The target is a membrane-associated phospholipid phosphatase from Armatimonas, possibly just one domain of it.

Target sequence: MRIFLAAGIAALTLALAPRVQAQTGLPDRPTARFFSGSGNVAFLAGGLLASDRREGVRALVTSTVVVTGLKYSTRERRPDGSTHDSFPSGHASAAFTIAGMAAARAHSGTEAALWYLGAGLIADSRVTLKRHYPHDVVVGGLLGLLVARSPALRLRF

Starting nanobody (both chains numbered sequentially): QVKLEESGGGLVQAGGSLRLSCAASERTFGLSLFAWFRQAPGAEREFVAVISWNVGITYYADSVKGRFTISRDNAKVTVYLQMNNLKREDTAVYFCAVFRPGGGEDPDDPSVYWGQGTQVTVSS

Every structure and outcome here comes from computational prediction, and no affinity was measured.

## Mutant 1: Gly104 and Pro110

The binder's CDR3 received Gly104→Ile and Pro110→Asp. Gly104 had grazed the target's Ser36, Asn40 and His91, while Pro110 lay against Thr64, Val67, Lys71 and Gly90 and made a backbone hydrogen bond to Thr68.

Predicted binding was weaker, so the starting design remained the current lead. Ile104 made only glancing contacts, and Asp110 kept just Val67 and Gly90. Binder Asp109 gained a salt bridge to target Arg126, apparently too little to offset the lost packing and hydrogen bond.

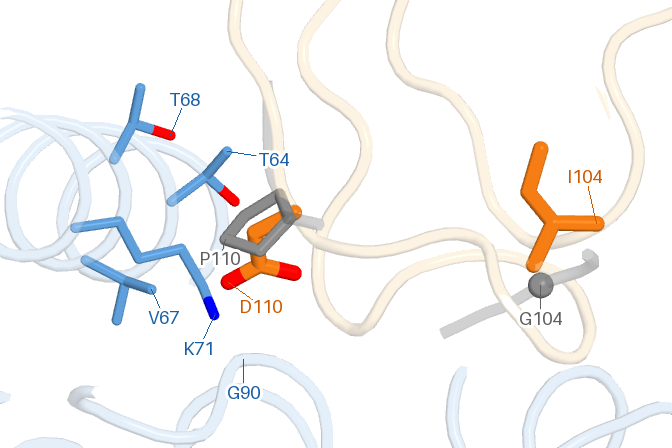
Pro110→Asp and Gly104→Ile near target Thr64, Thr68 and Lys71, with old side chains gray, new ones orange and target residues blue. Each close-up shows one of several predicted models, with close polar atoms joined by dashes; the text counts only contacts that most of the models share.

## Mutant 2: Tyr59 and Asp106

Next came Tyr59→Ile in CDR2 and Asp106→Gln in CDR3. The tyrosine had leaned on and hydrogen-bonded to target Arg54, and the aspartate had formed a salt bridge with Arg131.

This was a better predicted binder and became the current lead. Gln106 only brushed Arg131, but Ile59 nestled among the target's Arg54, Val57, Arg58 and Phe157. Arginine stems offer nonpolar surface, so broader hydrophobic packing may have outweighed the lost polar bonds, although neither replacement was tested alone.

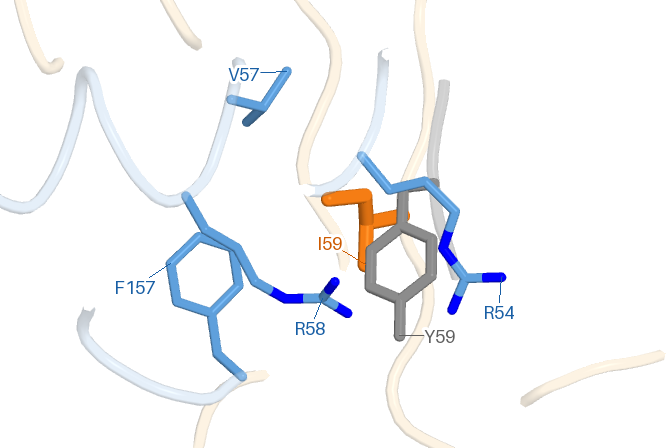
Tyr59→Ile with target Arg54, Val57, Arg58 and Phe157.

## Mutant 3: Leu33

The only replacement was Leu33→Ile in CDR1, where leucine had just reached the target's Val57, Leu60 and Val61.

The mutant came out ahead in the prediction and was carried forward. Ile33 sat firmly against both valines, and binder Thr58 gained a backbone hydrogen bond to target Arg54. Branching closer to the backbone probably fitted this helix face better without adding volume.

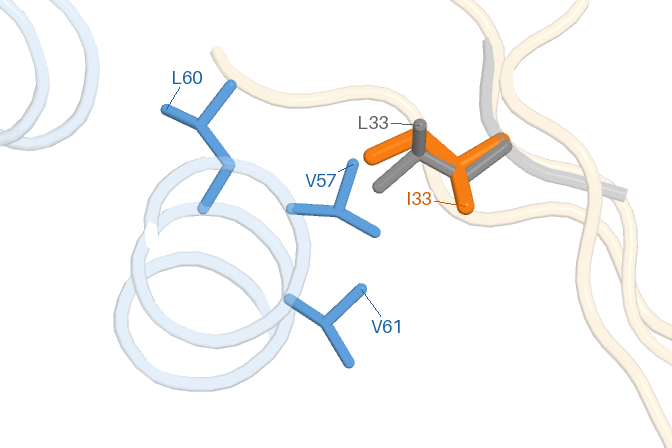
Leu33→Ile facing target Val57, Leu60 and Val61.

## Mutant 4: Arg100 and Pro101

Arg100→Tyr and Pro101→Ile changed adjacent CDR3 residues. The arginine had skimmed target Thr64, and the proline had rested on Leu60.

The pair was predicted to be harmless but offered no gain, and was not kept. Tyr100 still skimmed Thr64 and Ile101 still covered Leu60, which may explain why little changed.

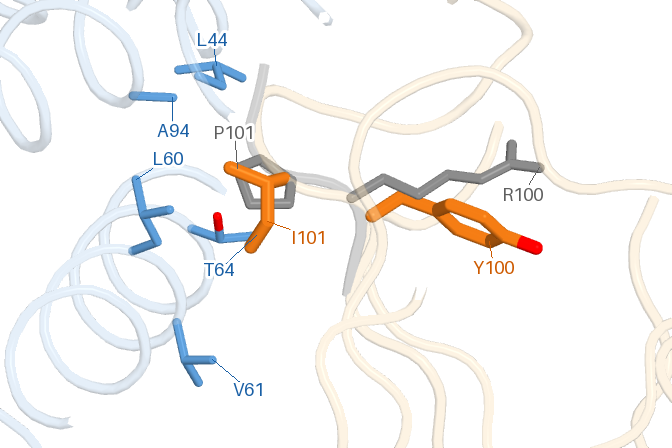
Pro101→Ile and Arg100→Tyr near target Leu60 and Thr64.

## Mutant 5: Ser52 and Ile57

In CDR2, Ser52→Gly accompanied Ile57→Lys. The serine had lightly touched target Val57, whereas the isoleucine was seated against Leu48, Arg53, Arg54 and Val57.

Predicted binding was far weaker, with no reliable docking to inspect, and the current lead stood. Lysine would put a positive charge beside the target's arginines, and losing the serine side chain might unsettle the loop. Either could have contributed.

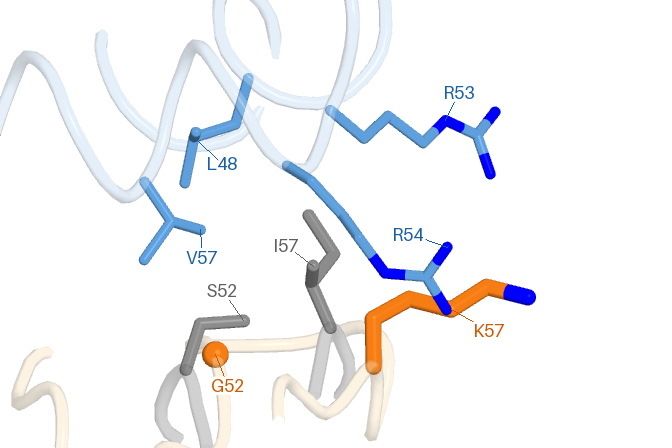
Ile57→Lys and Ser52→Gly laid onto the earlier pose, with target Leu48, Arg53, Arg54 and Val57.

## Mutant 6: Thr28 and Glu105

Thr28→Ile altered a CDR1 residue with no consistent target contact, and Glu105→Asp shortened a CDR3 residue that had grazed target Gly37.

Together they were predicted to be helpful, giving a new current lead. Ile28 still had no steady partner, while Asp105 lay at the fringe of the target's His91, Arg126 and Arg131. An acid should suit that basic neighborhood, but such faint contacts did not establish the cause.

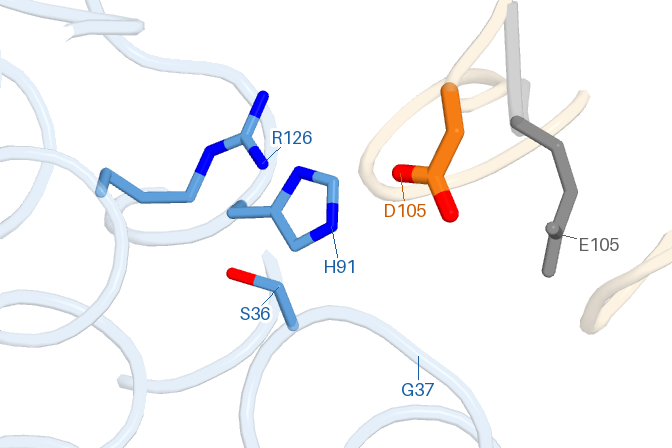
Glu105→Asp near target Gly37, His91 and Arg126.

## Mutant 7: Val50 and Pro101

This mutant combined Val50→Asp in CDR2 with Pro101→Phe in CDR3. The valine had pressed against target Phe157, and the proline against Leu60.

It came out far behind in the prediction, could not be placed with confidence, and was dropped. Burying a carboxylate against an aromatic ring is costly, and Phe101 may have been too bulky where proline and isoleucine had fitted.

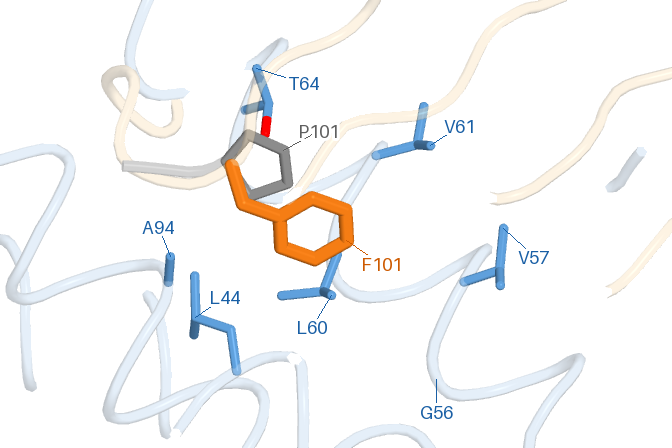
Pro101→Phe laid onto the earlier pose, near target Leu44, Leu60 and Thr64.

## Mutant 8: Ser52 and Gly102

Ser52→Arg was paired with Gly102→Val. The serine had brushed the target's Leu48 and Val57, and the glycine's backbone had hydrogen-bonded to His91.

The result was a much poorer predicted binder with no dependable pose, and it was set aside. Arginine would bring bulk and charge to a nonpolar spot, while valine might crowd the backbone's approach to His91.

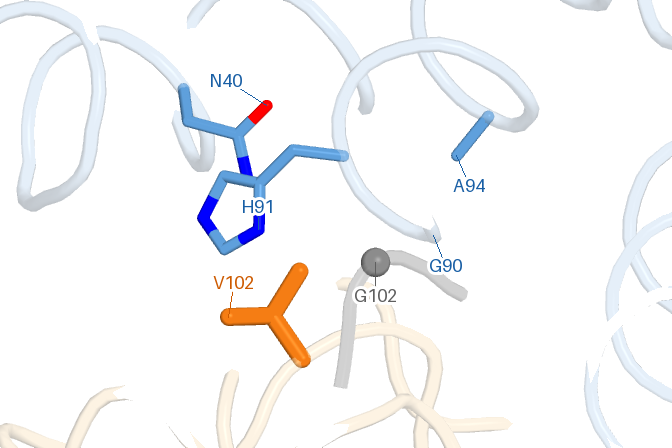
Gly102→Val laid onto the earlier pose, with target Asn40, Gly90, His91 and Ala94.

## Mutant 9: Ser52 and Asn54

Ser52→Phe and Asn54→Thr both fell in CDR2. The serine had lain at the edge of target Leu48 and Val57, and the asparagine had grazed Val41.

Predicted binding was much weaker, and neither was retained. Phe52 did reach the target's Leu48 and Leu60, but Thr54 had no steady contact, and binder Leu31, Val50 and Ile57 each lost some packing. Binder Lys65 also came near the like-charged target Arg54. The ring may have made room for itself at its neighbors' expense.

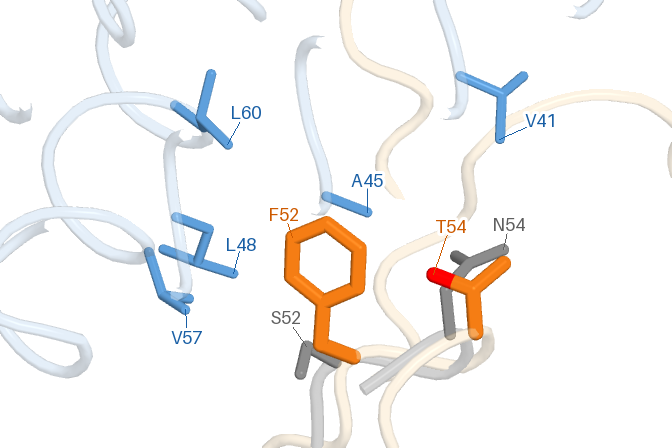
Ser52→Phe and Asn54→Thr with target Val41, Leu48, Val57 and Leu60.

## Mutant 10: Val55 and Ile57

Val55→Trp and Ile57→Trp enlarged CDR2. The valine had covered the target's Ala45, Leu48 and Leu49, and the isoleucine Leu48, Arg53, Arg54 and Val57.

The combination was predicted to be very harmful and was discarded. Trp55 kept the same partners, while Trp57 picked up Leu49 but left Arg54 and Val57. Binder Ile59 also lost target Arg58, and binder Leu31 lost Ala45, suggesting that the large rings disturbed an already close fit.

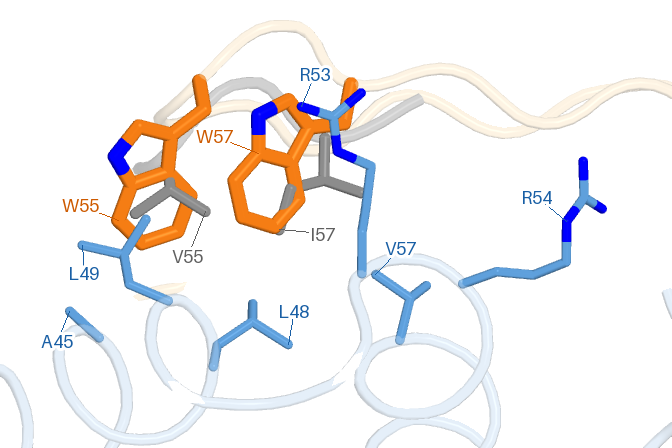
Ile57→Trp and Val55→Trp with target Ala45, Leu48, Leu49, Arg53, Arg54 and Val57.

## Mutant 11: Asn54

Asn54→Glu was made alone, at a CDR2 position that had just reached target Val41.

Predicted binding was essentially unchanged, and asparagine stayed. Glu54 made the same faint contact, so the position was probably exposed enough to accept a charge.

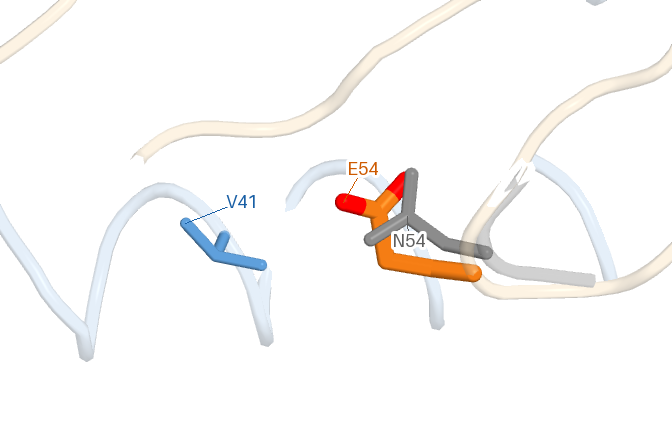
Asn54→Glu beside target Val41.

## Mutant 12: Phe99 and Asp105

CDR3 received Phe99→Leu and Asp105→Glu. The ring had spanned the target's Val61 and Val65, and the aspartate had bordered His91, Arg126 and Arg131.

This mutant came out behind the current lead in the prediction and was not adopted. Leu99 kept Val61 but traded Val65 for Thr64, and Glu105 turned toward Ser36 and Gly37. Although binder Pro107 gained contact with target Ser82, the smaller hydrophobe or the acid's departure from the basic patch may have cost more.

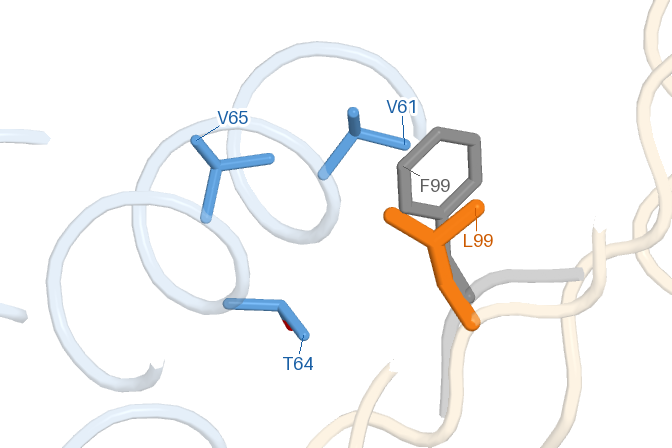
Phe99→Leu with target Val61, Thr64 and Val65.

## Mutant 13: Gly30 and Arg100

Gly30→Phe in CDR1 came with Arg100→Tyr in CDR3. The old residues had lightly touched target Val41 and Thr64, respectively.

It was a far poorer predicted binder, leaving the current lead in place. Phe30 settled on Val41 and Tyr100 still skimmed Thr64, so the contacts did not explain the drop. Since Tyr100 had been tolerated in mutant 4, CDR1 may have needed glycine's backbone freedom.

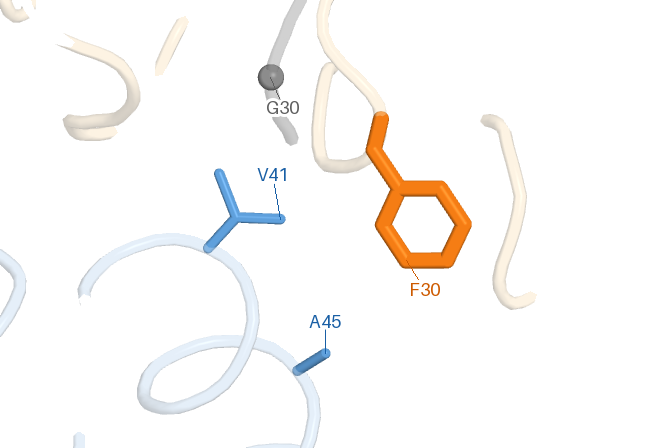
Gly30→Phe near target Val41 and Ala45, with the old binder laid onto the new pose.

## Mutant 14: Ile59 and Gly102

Ile59→Tyr restored a starting residue, alongside Gly102→Phe. The isoleucine had sat among the target's Arg54, Val57, Arg58 and Phe157, and the glycine had made the backbone bond to His91.

Predicted binding was far weaker, no convincing pose emerged, and both were dropped. Earlier designs had docked with Tyr59, making Phe102 the likelier culprit. As with valine, there may have been no room for a side chain.

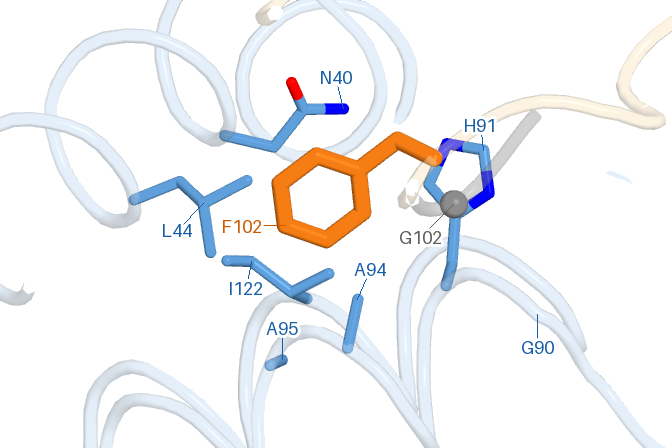
Gly102→Phe among target Asn40, Leu44, His91 and Ala94.

## Mutant 15: Phe29

Phe29→Thr removed a CDR1 ring that had lain across the target's Gly37 and Val41.

The mutant came out about level in the prediction, and phenylalanine was kept. Thr29 made no lasting contact, implying that the ring's packing had contributed little.

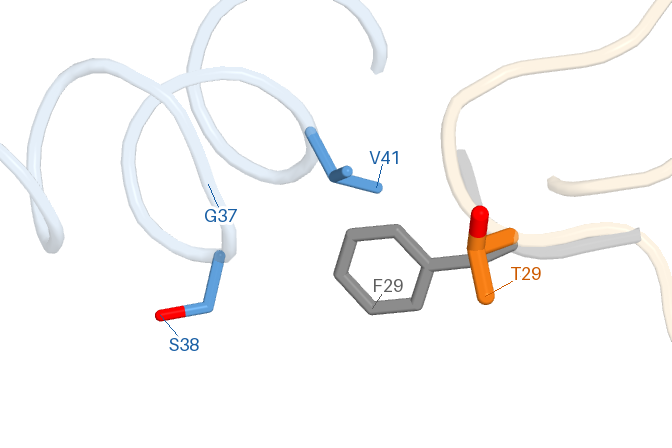
Phe29→Thr near target Gly37, Ser38 and Val41.

## Mutant 16: Phe99 and Asp105

Phe99→Lys and Asp105→Leu changed CDR3 where the ring had covered target Val61 and Val65 and the acid had bordered His91, Arg126 and Arg131.

The pair was predicted to be severely harmful, gave no trustworthy docking, and was not kept. A charge facing valines and a hydrophobe beside basic residues were both plausible mismatches.

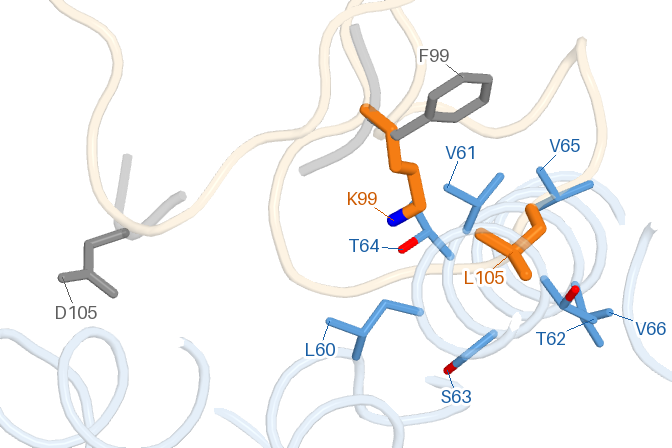
Asp105→Leu and Phe99→Lys laid onto the earlier pose, near target Val61, Thr64 and Val65.

## The resulting design

The best design overall was mutant 6, carrying Thr28→Ile, Leu33→Ile, Tyr59→Ile, Glu105→Asp and Asp106→Gln. It was a far better predicted binder than the start, with a confidently modelled interface.

Final sequence: QVKLEESGGGLVQAGGSLRLSCAASERIFGLSIFAWFRQAPGAEREFVAVISWNVGITIYADSVKGRFTISRDNAKVTVYLQMNNLKREDTAVYFCAVFRPGGGDQPDDPSVYWGQGTQVTVSS

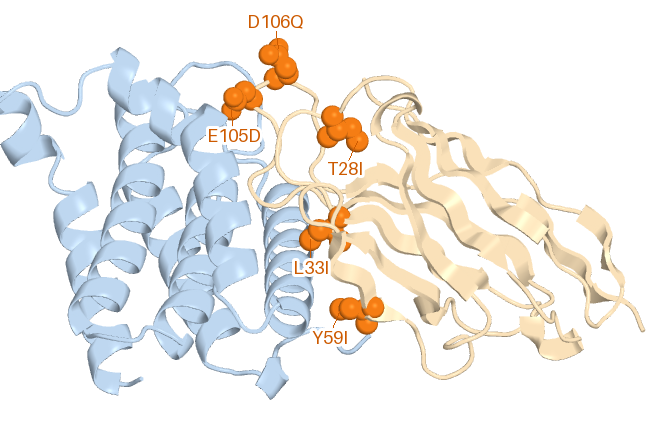
The final complex, with the target pale blue, the binder pale orange and side chains differing from the start as orange spheres.

## What the target wants

The predictions favored close-fitting hydrophobes along the target's helices. Binder Ile33 and Phe99 covered the strip formed by target Val57, Val61 and Val65, with binder Pro101 on target Leu60. Binder Leu31, Val55 and Ile57 covered the target's Leu44-to-Val57 stretch, while binder Phe47, Val50 and Ile59 met target Phe157. Of the retained replacements, only Leu33→Ile showed its predicted benefit alone.

Elsewhere on the binder, the predictions favored glycine at 30 and 102, serine at 52, and aspartate at 105 near the target's arginines. The starting CDR3 salt bridges were absent from the final interface, and positions 29 and 54 each tolerated a substantial change. The predictions argued against charges at 50, 57 and 99, and against large rings at 30, 52, 55, 57, 101 and 102, though all these warnings came from paired replacements.